# Nanobody mutations at the β-sheet of ribosomal protein bS6

A glutamate sits among methionine, leucine and isoleucine side chains on the β-sheet of small ribosomal subunit protein bS6 from Spirochaetota. This sheet and its adjoining loops are the target of the nanobody (VHH) described here. All structures and binding outcomes are computed rather than measured.

Target sequence: MTKYEMMIVFDEDELAFDQCKEFLYTTLKNSDVKITEEKDMGMKDLAYEINRKKRGHYYLLNIEADSKKLLDVQKLFKISKCVLRYINLNAEE

Starting nanobody: QVQLQESGGGLVQPGGSLRLSCAASGTRLGLNYIGWYRQAPGKERELVASILVFAPPEYAESVEGRFTISRDNVKNTLYLQMNSLKPEDTAMYYCRDEFFDSWGQGTQVTVSS

Modelled complex:
Amino acid sequence: MTKYEMMIVFDEDELAFDQCKEFLYTTLKNSDVKITEEKDMGMKDLAYEINRKKRGHYYLLNIEADSKKLLDVQKLFKISKCVLRYINLNAEE
Amino acid sequence: QVQLQESGGGLVQPGGSLRLSCAASGTRLGLNYIGWYRQAPGKERELVASILVFAPPEYAESVEGRFTISRDNVKNTLYLQMNSLKPEDTAMYYCRDEFFDSWGQGTQVTVSS
Repeated sequence: MTKYEMMIVFDEDELAFDQCKEFLYTTLKNSDVKITEEKDMGMKDLAYEINRKKRGHYYLLNIEADSKKLLDVQKLFKISKCVLRYINLNAEE
Repeated sequence: QVQLQESGGGLVQPGGSLRLSCAASGTRLGLNYIGWYRQAPGKERELVASILVFAPPEYAESVEGRFTISRDNVKNTLYLQMNSLKPEDTAMYYCRDEFFDSWGQGTQVTVSS
């Protein structure tokens, strides 16, 4: 189990925020990811446009995860209509 | 354990420039949501500038157009470029990891003629 800092930017135009959060929690739970802290940052501008979107809902998490299982989570993020952008930074390096 | 360490402060004349640096030591943390604060003698700490990853930087109105916040993910370092410095910019400058609520030790900036 390794500690990561995760940032996710949700696309609320595609699905409501509550649905995007449910997707996030279910996806993390199914991969045995432990959330240790989280912060809802709200709607904010993007520094540059993504998929013709200028804003997104930012959600910041600290997690503990197995690195291989976290790769599975990231694959699901890549195909989800909820997720505009994400980044996972190893917090132990 | 993350420790933040500021550097680059000093004495400068009005109109001058300084570049502050903030480095994280230990584990890699805090560059997703991180900022600069300052505290002048007898005053409360105030936000100067902040970065949230993927978002445009935010600035206090008193420094907008004069200060530029940036970061280098390779060096794990946060910067504050301060141009057109004024005596009212005199303060102890701190970097802060906004998510973990962690502060550096501070670096003094003094602007006087």

Numbering is sequential along each chain, not by an antibody scheme, and all mutations are in the nanobody. At the start, its CDR1 lies by that glutamate, target Glu5, while CDR2 covers target Met7 and Tyr58 and CDR3 meets target Glu37 to Lys39.

## 1. G30K/N32R/Y33L/P57I

In the starting binder, Gly30 grazes target Glu5, Asn32 hydrogen-bonds to it, Tyr33 rests on target Met41, and Pro57 makes no lasting contact. The mutations render the binder more potent in the prediction, and this mutant becomes the best design so far.

Arg32 forms a salt bridge with target Glu5, Lys30 lies against target Leu89, and Leu33 keeps the Met41 contact. Ile57 stays off the target. Charge pairing and added packing are plausible causes, but no single mutation can be credited.

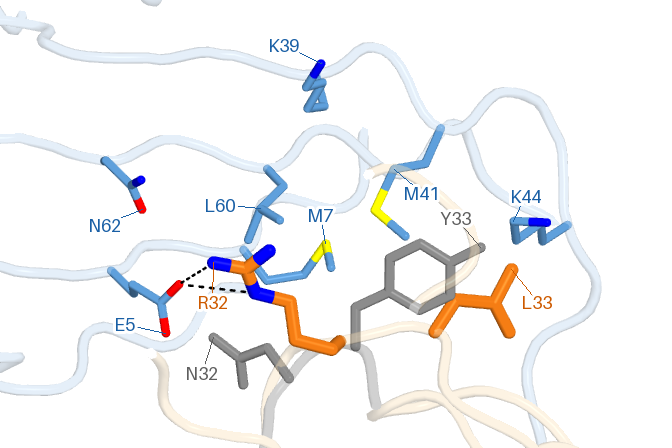
N32R and Y33L near target Glu5, Met41 and Asn62, with old side chains in gray, new ones in orange and target residues in blue. In every panel, a dashed line is a polar contact in that particular model; a bond that most other predictions lack is treated as absent in the text.

## 2. L31K/F54Y

Binder Leu31 packs against target Glu5, Met6, Leu60, Ile87 and Leu89. Binder Phe54 nestles among target Met7, Val9, Tyr58 and Arg85 to Ile87. The mutant is predicted to be a far worse binder and is set aside.

No reliable complex emerges. Burying a charge or a hydroxyl in these largely nonpolar surroundings could be costly, and either mutation may be responsible.

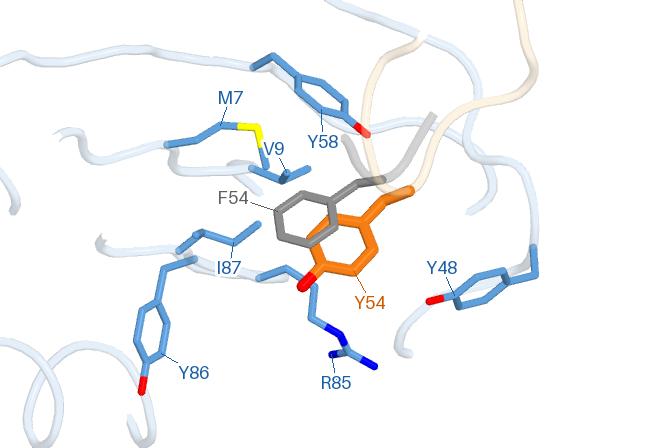
F54Y with target Met7, Val9, Tyr58 and Ile87.

## 3. R28E/L31Y/V53W/F100L

Binder Arg28 hydrogen-bonds to the backbone of target Asn90 and Glu93, and Leu31 sits on the sheet. Binder Val53 touches target Met7, and Phe100 touches target Glu37 and Lys39. When these mutations are modeled, the complex is severely destabilized, so none is kept.

The binder's position is too uncertain to assign contacts. The larger rings at 31 and 53 may crowd the sheet, and Glu28 may be repelled by target Glu93.

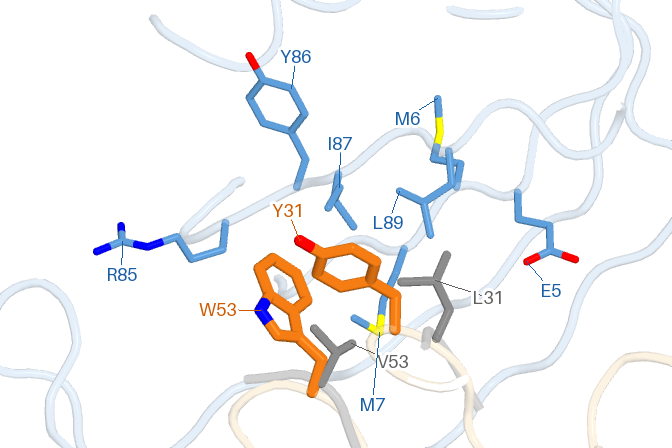
L31Y and V53W with target Glu5, Met7, Ile87 and Leu89.

## 4. P56A

Binder Pro56 lies along target Asp45, Leu46 and Ala47. P56A appears to impair predicted binding, and proline is retained.

Ala56 gains a backbone hydrogen bond with target Asp45 but no longer packs on Leu46 or Ala47, and binder Leu31 and Val53 also lose contacts. The proline ring probably both fits this target loop and holds CDR2 in shape.

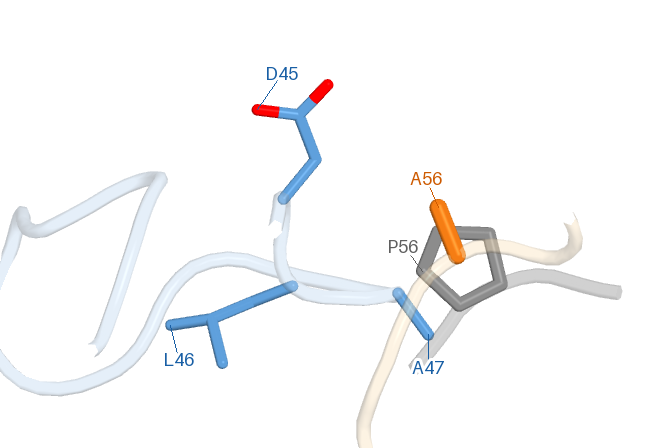
P56A beside target Asp45, Leu46 and Ala47.

## 5. V53Y

Binder Val53 rests on target Met7. V53Y renders the binder less potent in the model and is dropped.

Tyr53 reaches target Ile87 as well as Met7, while binder Leu52 trades target Met41 for Met7 and CDR3 gains contacts. These gains do not explain the decline, although a bulky ring might shift how CDR2 sits.

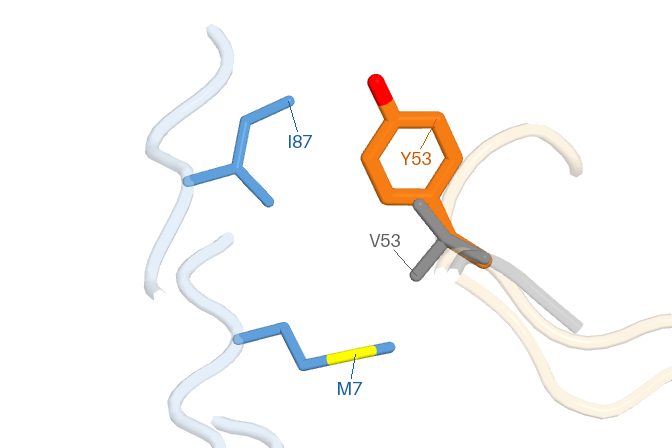
V53Y with target Met7 and Ile87.

## 6. R32N/F54G

Binder Arg32 pairs with target Glu5, and Phe54 fills the pocket around target Val9, Tyr58 and Ile87. The pair is computed to make a much poorer binder and is discarded.

The model cannot place this mutant with confidence. Glycine would empty the pocket and loosen CDR2, while asparagine gives up the salt bridge. Their effects cannot be separated here.

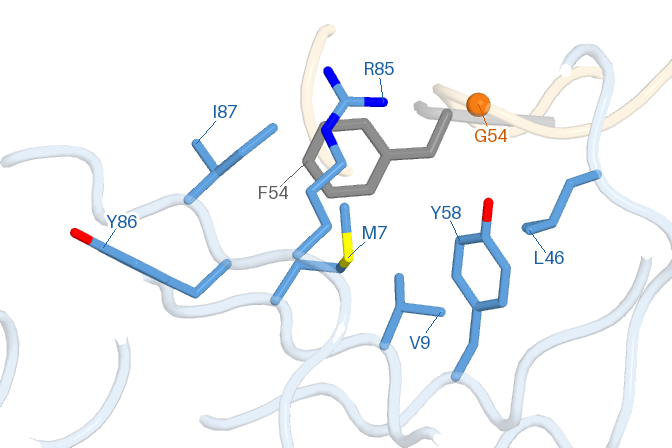
F54G with target Met7, Val9, Tyr58 and Ile87.

## 7. L31I/P56Y

Binder Leu31 contacts the patch that includes target Leu60, and Pro56 contacts target Asp45 to Ala47. With both mutations, the modeled complex is greatly destabilized, and the best design so far stands.

Ile31 exchanges target Leu60 for Met7. Tyr56 keeps the loop contacts and adds a backbone hydrogen bond with target Asp45, but binder Phe54 loses its packing and hydrogen bond with target Tyr58. Removing proline may disturb CDR2, though the branching of isoleucine could also matter.

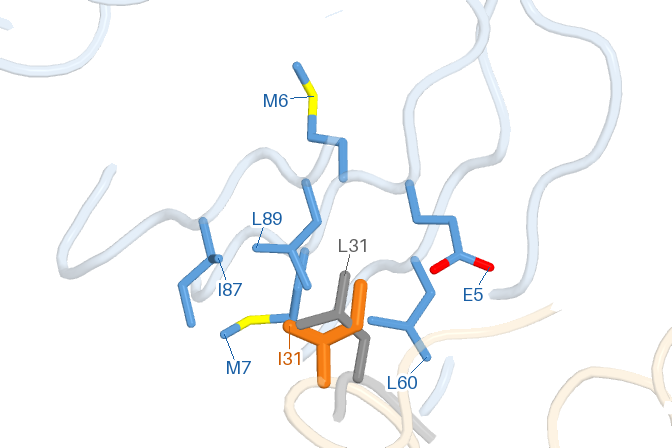
L31I with target Glu5, Met7, Leu60 and Ile87.

## 8. L52N

Binder Leu52 packs against target Met41, Lys44 and Tyr58. L52N appears to impair predicted binding severely and is not kept.

No dependable pose is found. Asparagine is close to leucine in size but polar, which suggests that this surface needs a hydrophobic partner.

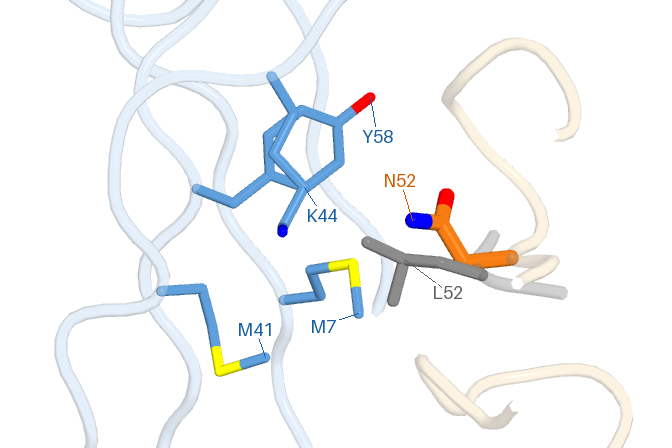
L52N with target Met7, Met41, Lys44 and Tyr58.

## 9. I34N

Binder Ile34 has no persistent contact with the target. I34N makes the binder more potent in the prediction and is carried forward.

Asn34 only brushes target Met41. Elsewhere in CDR1, the backbones of Lys30 and Leu31 gain hydrogen bonds to target Glu5, and Arg28 packs on target Ala91, while Arg32 loses its Glu5 salt bridge. The benefit is probably indirect, arising from a resettled loop.

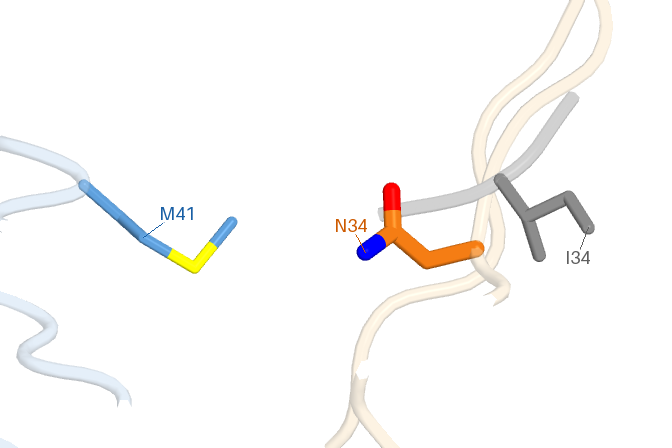
I34N near target Met41.

## 10. K30G/R32N

Binder Lys30 and Arg32 both hydrogen-bond to target Glu5 through their backbones, and their side chains touch target Leu89 and Glu5, respectively. Restoring the starting residues gives a worse predicted binder, so Lys30 and Arg32 stay.

Gly30 scarcely reaches target Glu5, Asn32 packs on target Leu60, and both backbone bonds disappear. This suggests that one or both longer residues help seat CDR1 around the glutamate.

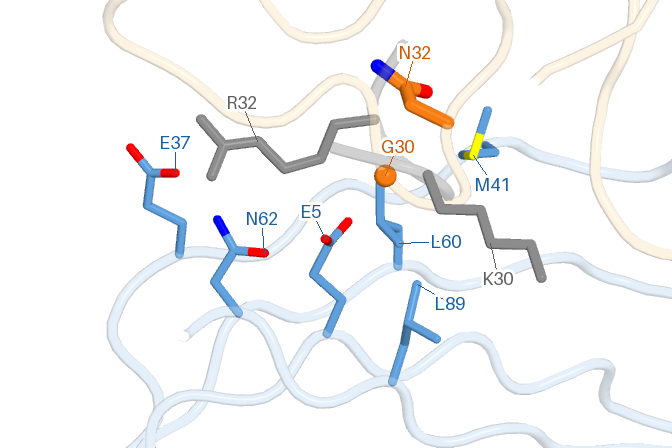
K30G and R32N with target Glu5, Leu60 and Leu89.

## 11. T27D/F100G

Binder Thr27 lightly touches target Ala91, and Phe100 packs on target Glu37. When the pair is modeled, the complex is stabilized, and the mutant becomes the best design so far.

Asp27 forms a salt bridge with target Lys3, and Gly100 leaves the interface. Binder Arg96 also no longer sits near the like charge of target Lys39. Better electrostatics may explain the gain, although neither mutation is tested alone.

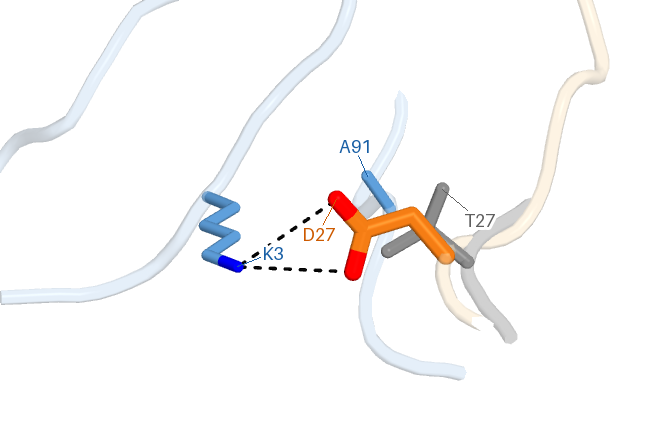
T27D with target Lys3 and Ala91.

## 12. P56N/F99W

Binder Pro56 rests on target Asp45 to Ala47, while Phe99 spans target Glu37 to Lys39 and Leu60 to Asn62. The mutations appear to weaken predicted binding greatly, and both are dropped.

Trp99 keeps the same partners, but Asn56 makes only glancing contact with the target loop, and binder Phe54 loses target Met7. This fits the earlier proline replacements, without excluding a cost from the larger ring at 99.

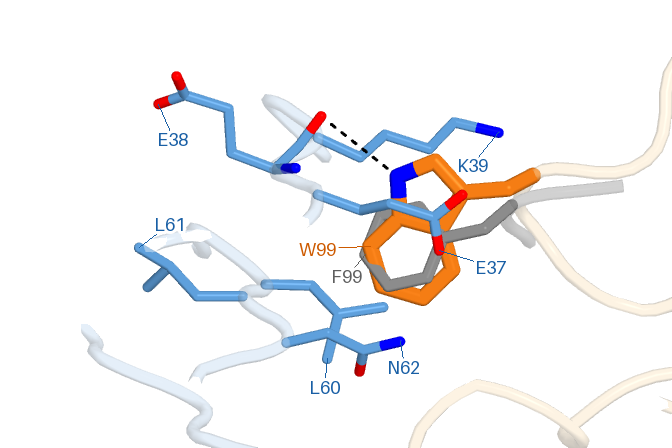
F99W with target Glu37 to Lys39 and Leu60 to Asn62.

## 13. R28V/L29M/L31P/F99I

Binder Arg28 contacts target Ala91 and Glu93, and Leu29 skims target Glu5. Binder Leu31 packs on the sheet and bonds to Glu5 through its backbone, while Phe99 bridges two target strands. These mutations render the binder far less potent in the model and are rejected.

Val28 disengages, Met29 remains marginal, and Ile99 retains only target Glu37 and Leu60. Pro31, which has no backbone NH to donate, loses the Glu5 bond and much of its packing. Binder Asp27 and Lys30 lose contacts too, so much of CDR1 seems to come loose.

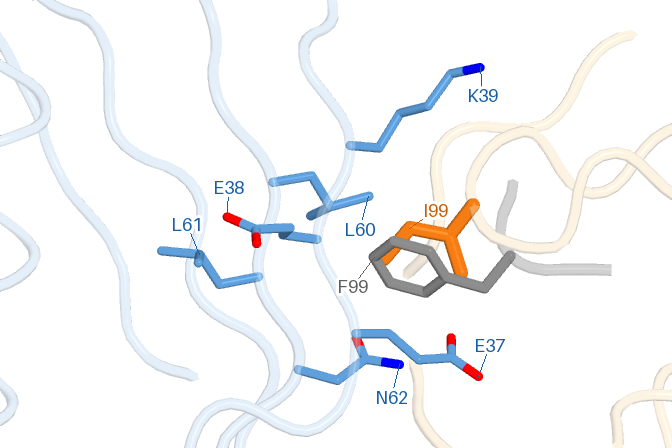
F99I with target Glu37 to Lys39 and Leu60 to Asn62.

## 14. R32F/F99Q

Binder Arg32 now contacts target Glu5 and Asn62 and forms a salt bridge with target Glu37, which Phe99 also touches. The mutant is expected to bind much more weakly and is not retained.

Phe32 packs on target Glu5, Leu60 and Asn62, but the salt bridge and backbone bond are gone. Gln99 hydrogen-bonds to target Asn62 yet packs only on Glu37. The losses in charge pairing and aromatic coverage may both count.

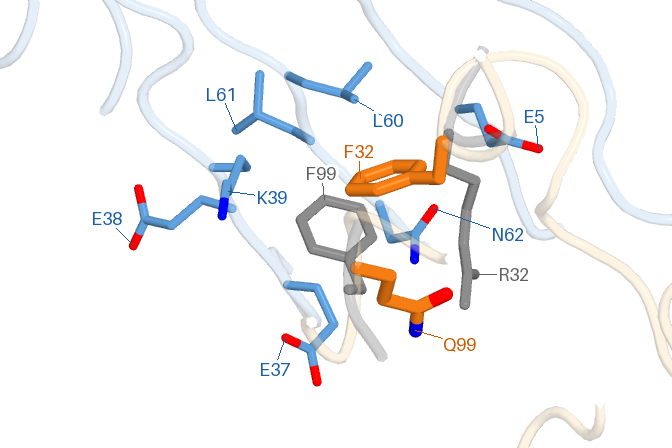
R32F and F99Q with target Glu5, Glu37, Leu60 and Asn62.

## 15. R32Q/P56Y

Binder Arg32 lies between target Glu5 and Glu37, and Pro56 lies against target Asp45 to Ala47. Modeling these mutations sharply destabilizes the complex, leaving the best design so far unchanged.

No trustworthy pose results. Glutamine removes a positive charge from an acidic patch, but P56Y also appears in an earlier, much weaker mutant and could account for the decline itself.

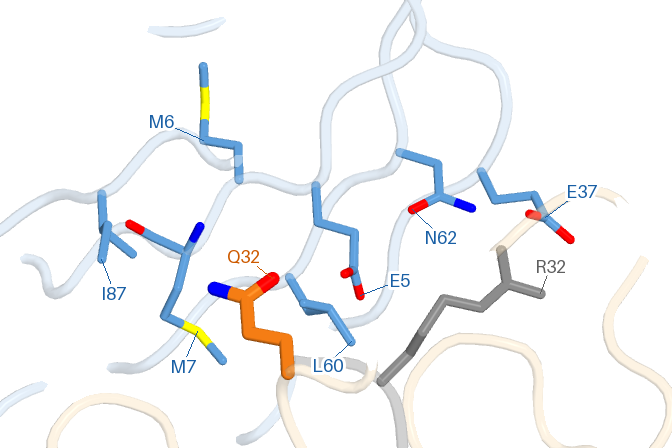
R32Q, laid onto the earlier design's pose, with target Glu5, Glu37 and Asn62.

## 16. L29R/F54H

Binder Leu29 makes slight contact with target Glu5. Binder Phe54 occupies its pocket, with backbone hydrogen bonds to target Ala47 and Tyr58. The pair appears to be highly damaging to predicted binding and is discarded.

The binder finds no well-defined placement. Histidine may be too small and polar for the pocket, though an effect of Arg29 on CDR1 cannot be excluded.

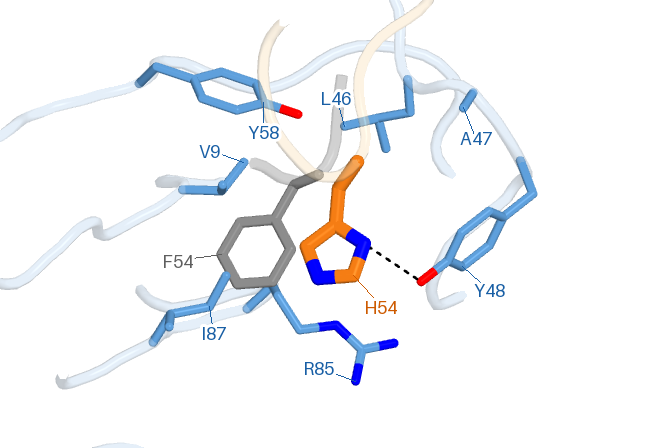
F54H with target Val9, Ala47, Tyr58 and Ile87.

## 17. K30E

Binder Lys30 packs on target Leu89 and hydrogen-bonds to target Glu5 and the backbone of Asn90 and Glu93. K30E renders the binder neither more nor less potent in the prediction, and lysine is kept.

Glu30 preserves the backbone bond to target Glu5 and the Leu89 packing, but not the bonds to Asn90 and Glu93. Backbone placement and side-chain packing therefore seem to matter more here than charge.

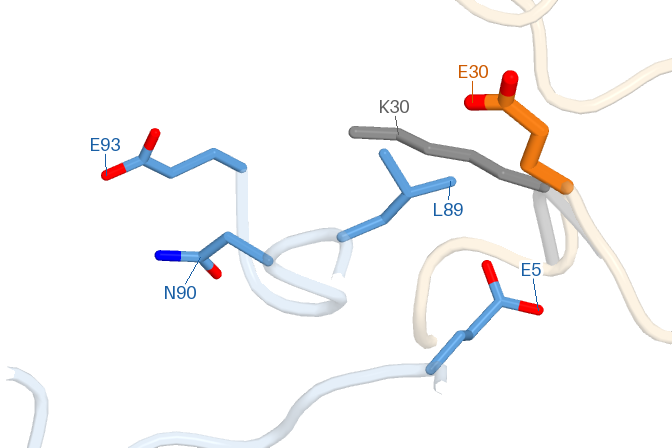
K30E with target Glu5, Leu89, Asn90 and Glu93.

## The final design and what the target favors

The best design overall is mutant 11, which carries T27D/G30K/N32R/Y33L/I34N/P57I/F100G. It is predicted to bind far better than the starting nanobody, with a confidently modeled interface.

Final sequence: QVQLQESGGGLVQPGGSLRLSCAASGDRLKLRLNGWYRQAPGKERELVASILVFAPIEYAESVEGRFTISRDNVKNTLYLQMNSLKPEDTAMYYCRDEFGDSWGQGTQVTVSS

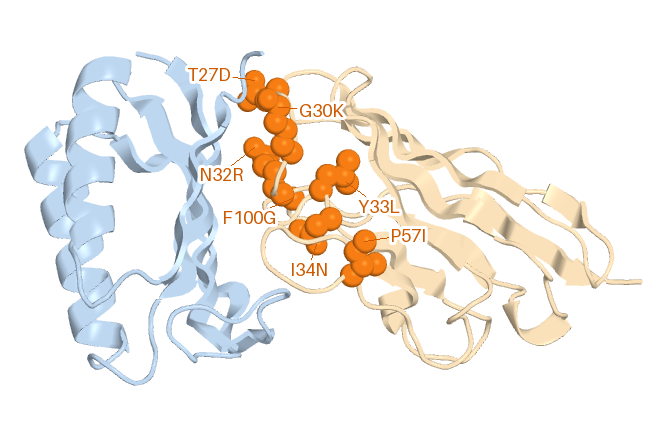
The final complex, with the target in pale blue, the binder in pale orange and side chains that differ from the start as orange spheres.

The predictions favor a hydrophobic center, with binder Leu31 on the sheet, Leu52 by target Met41 and Tyr58, and Phe54 in the pocket at target Val9 and Ile87. They also favor compact Val53, rigid Pro56 against the target's Asp45 to Ala47 loop, and Phe99 across the neighboring strands. Single mutations support the choices at 52, 53 and 56, whereas the evidence for 31, 54 and 99 comes from combinations.

Around this center, the favored design presents the backbone of residues 30 to 32 to target Glu5, apparently helped by Asn34. Binder Asp27, Arg32 and Glu98 pair with target Lys3, Glu37 and Lys39, respectively, and Arg28 rests on the target's C-terminal tail. Position 30 accepts either charge, and position 100 needs no ring. The predictions argue against polar groups in the hydrophobic center, a bulky ring at 53, and replacing Pro56, even when doing so adds a hydrogen bond.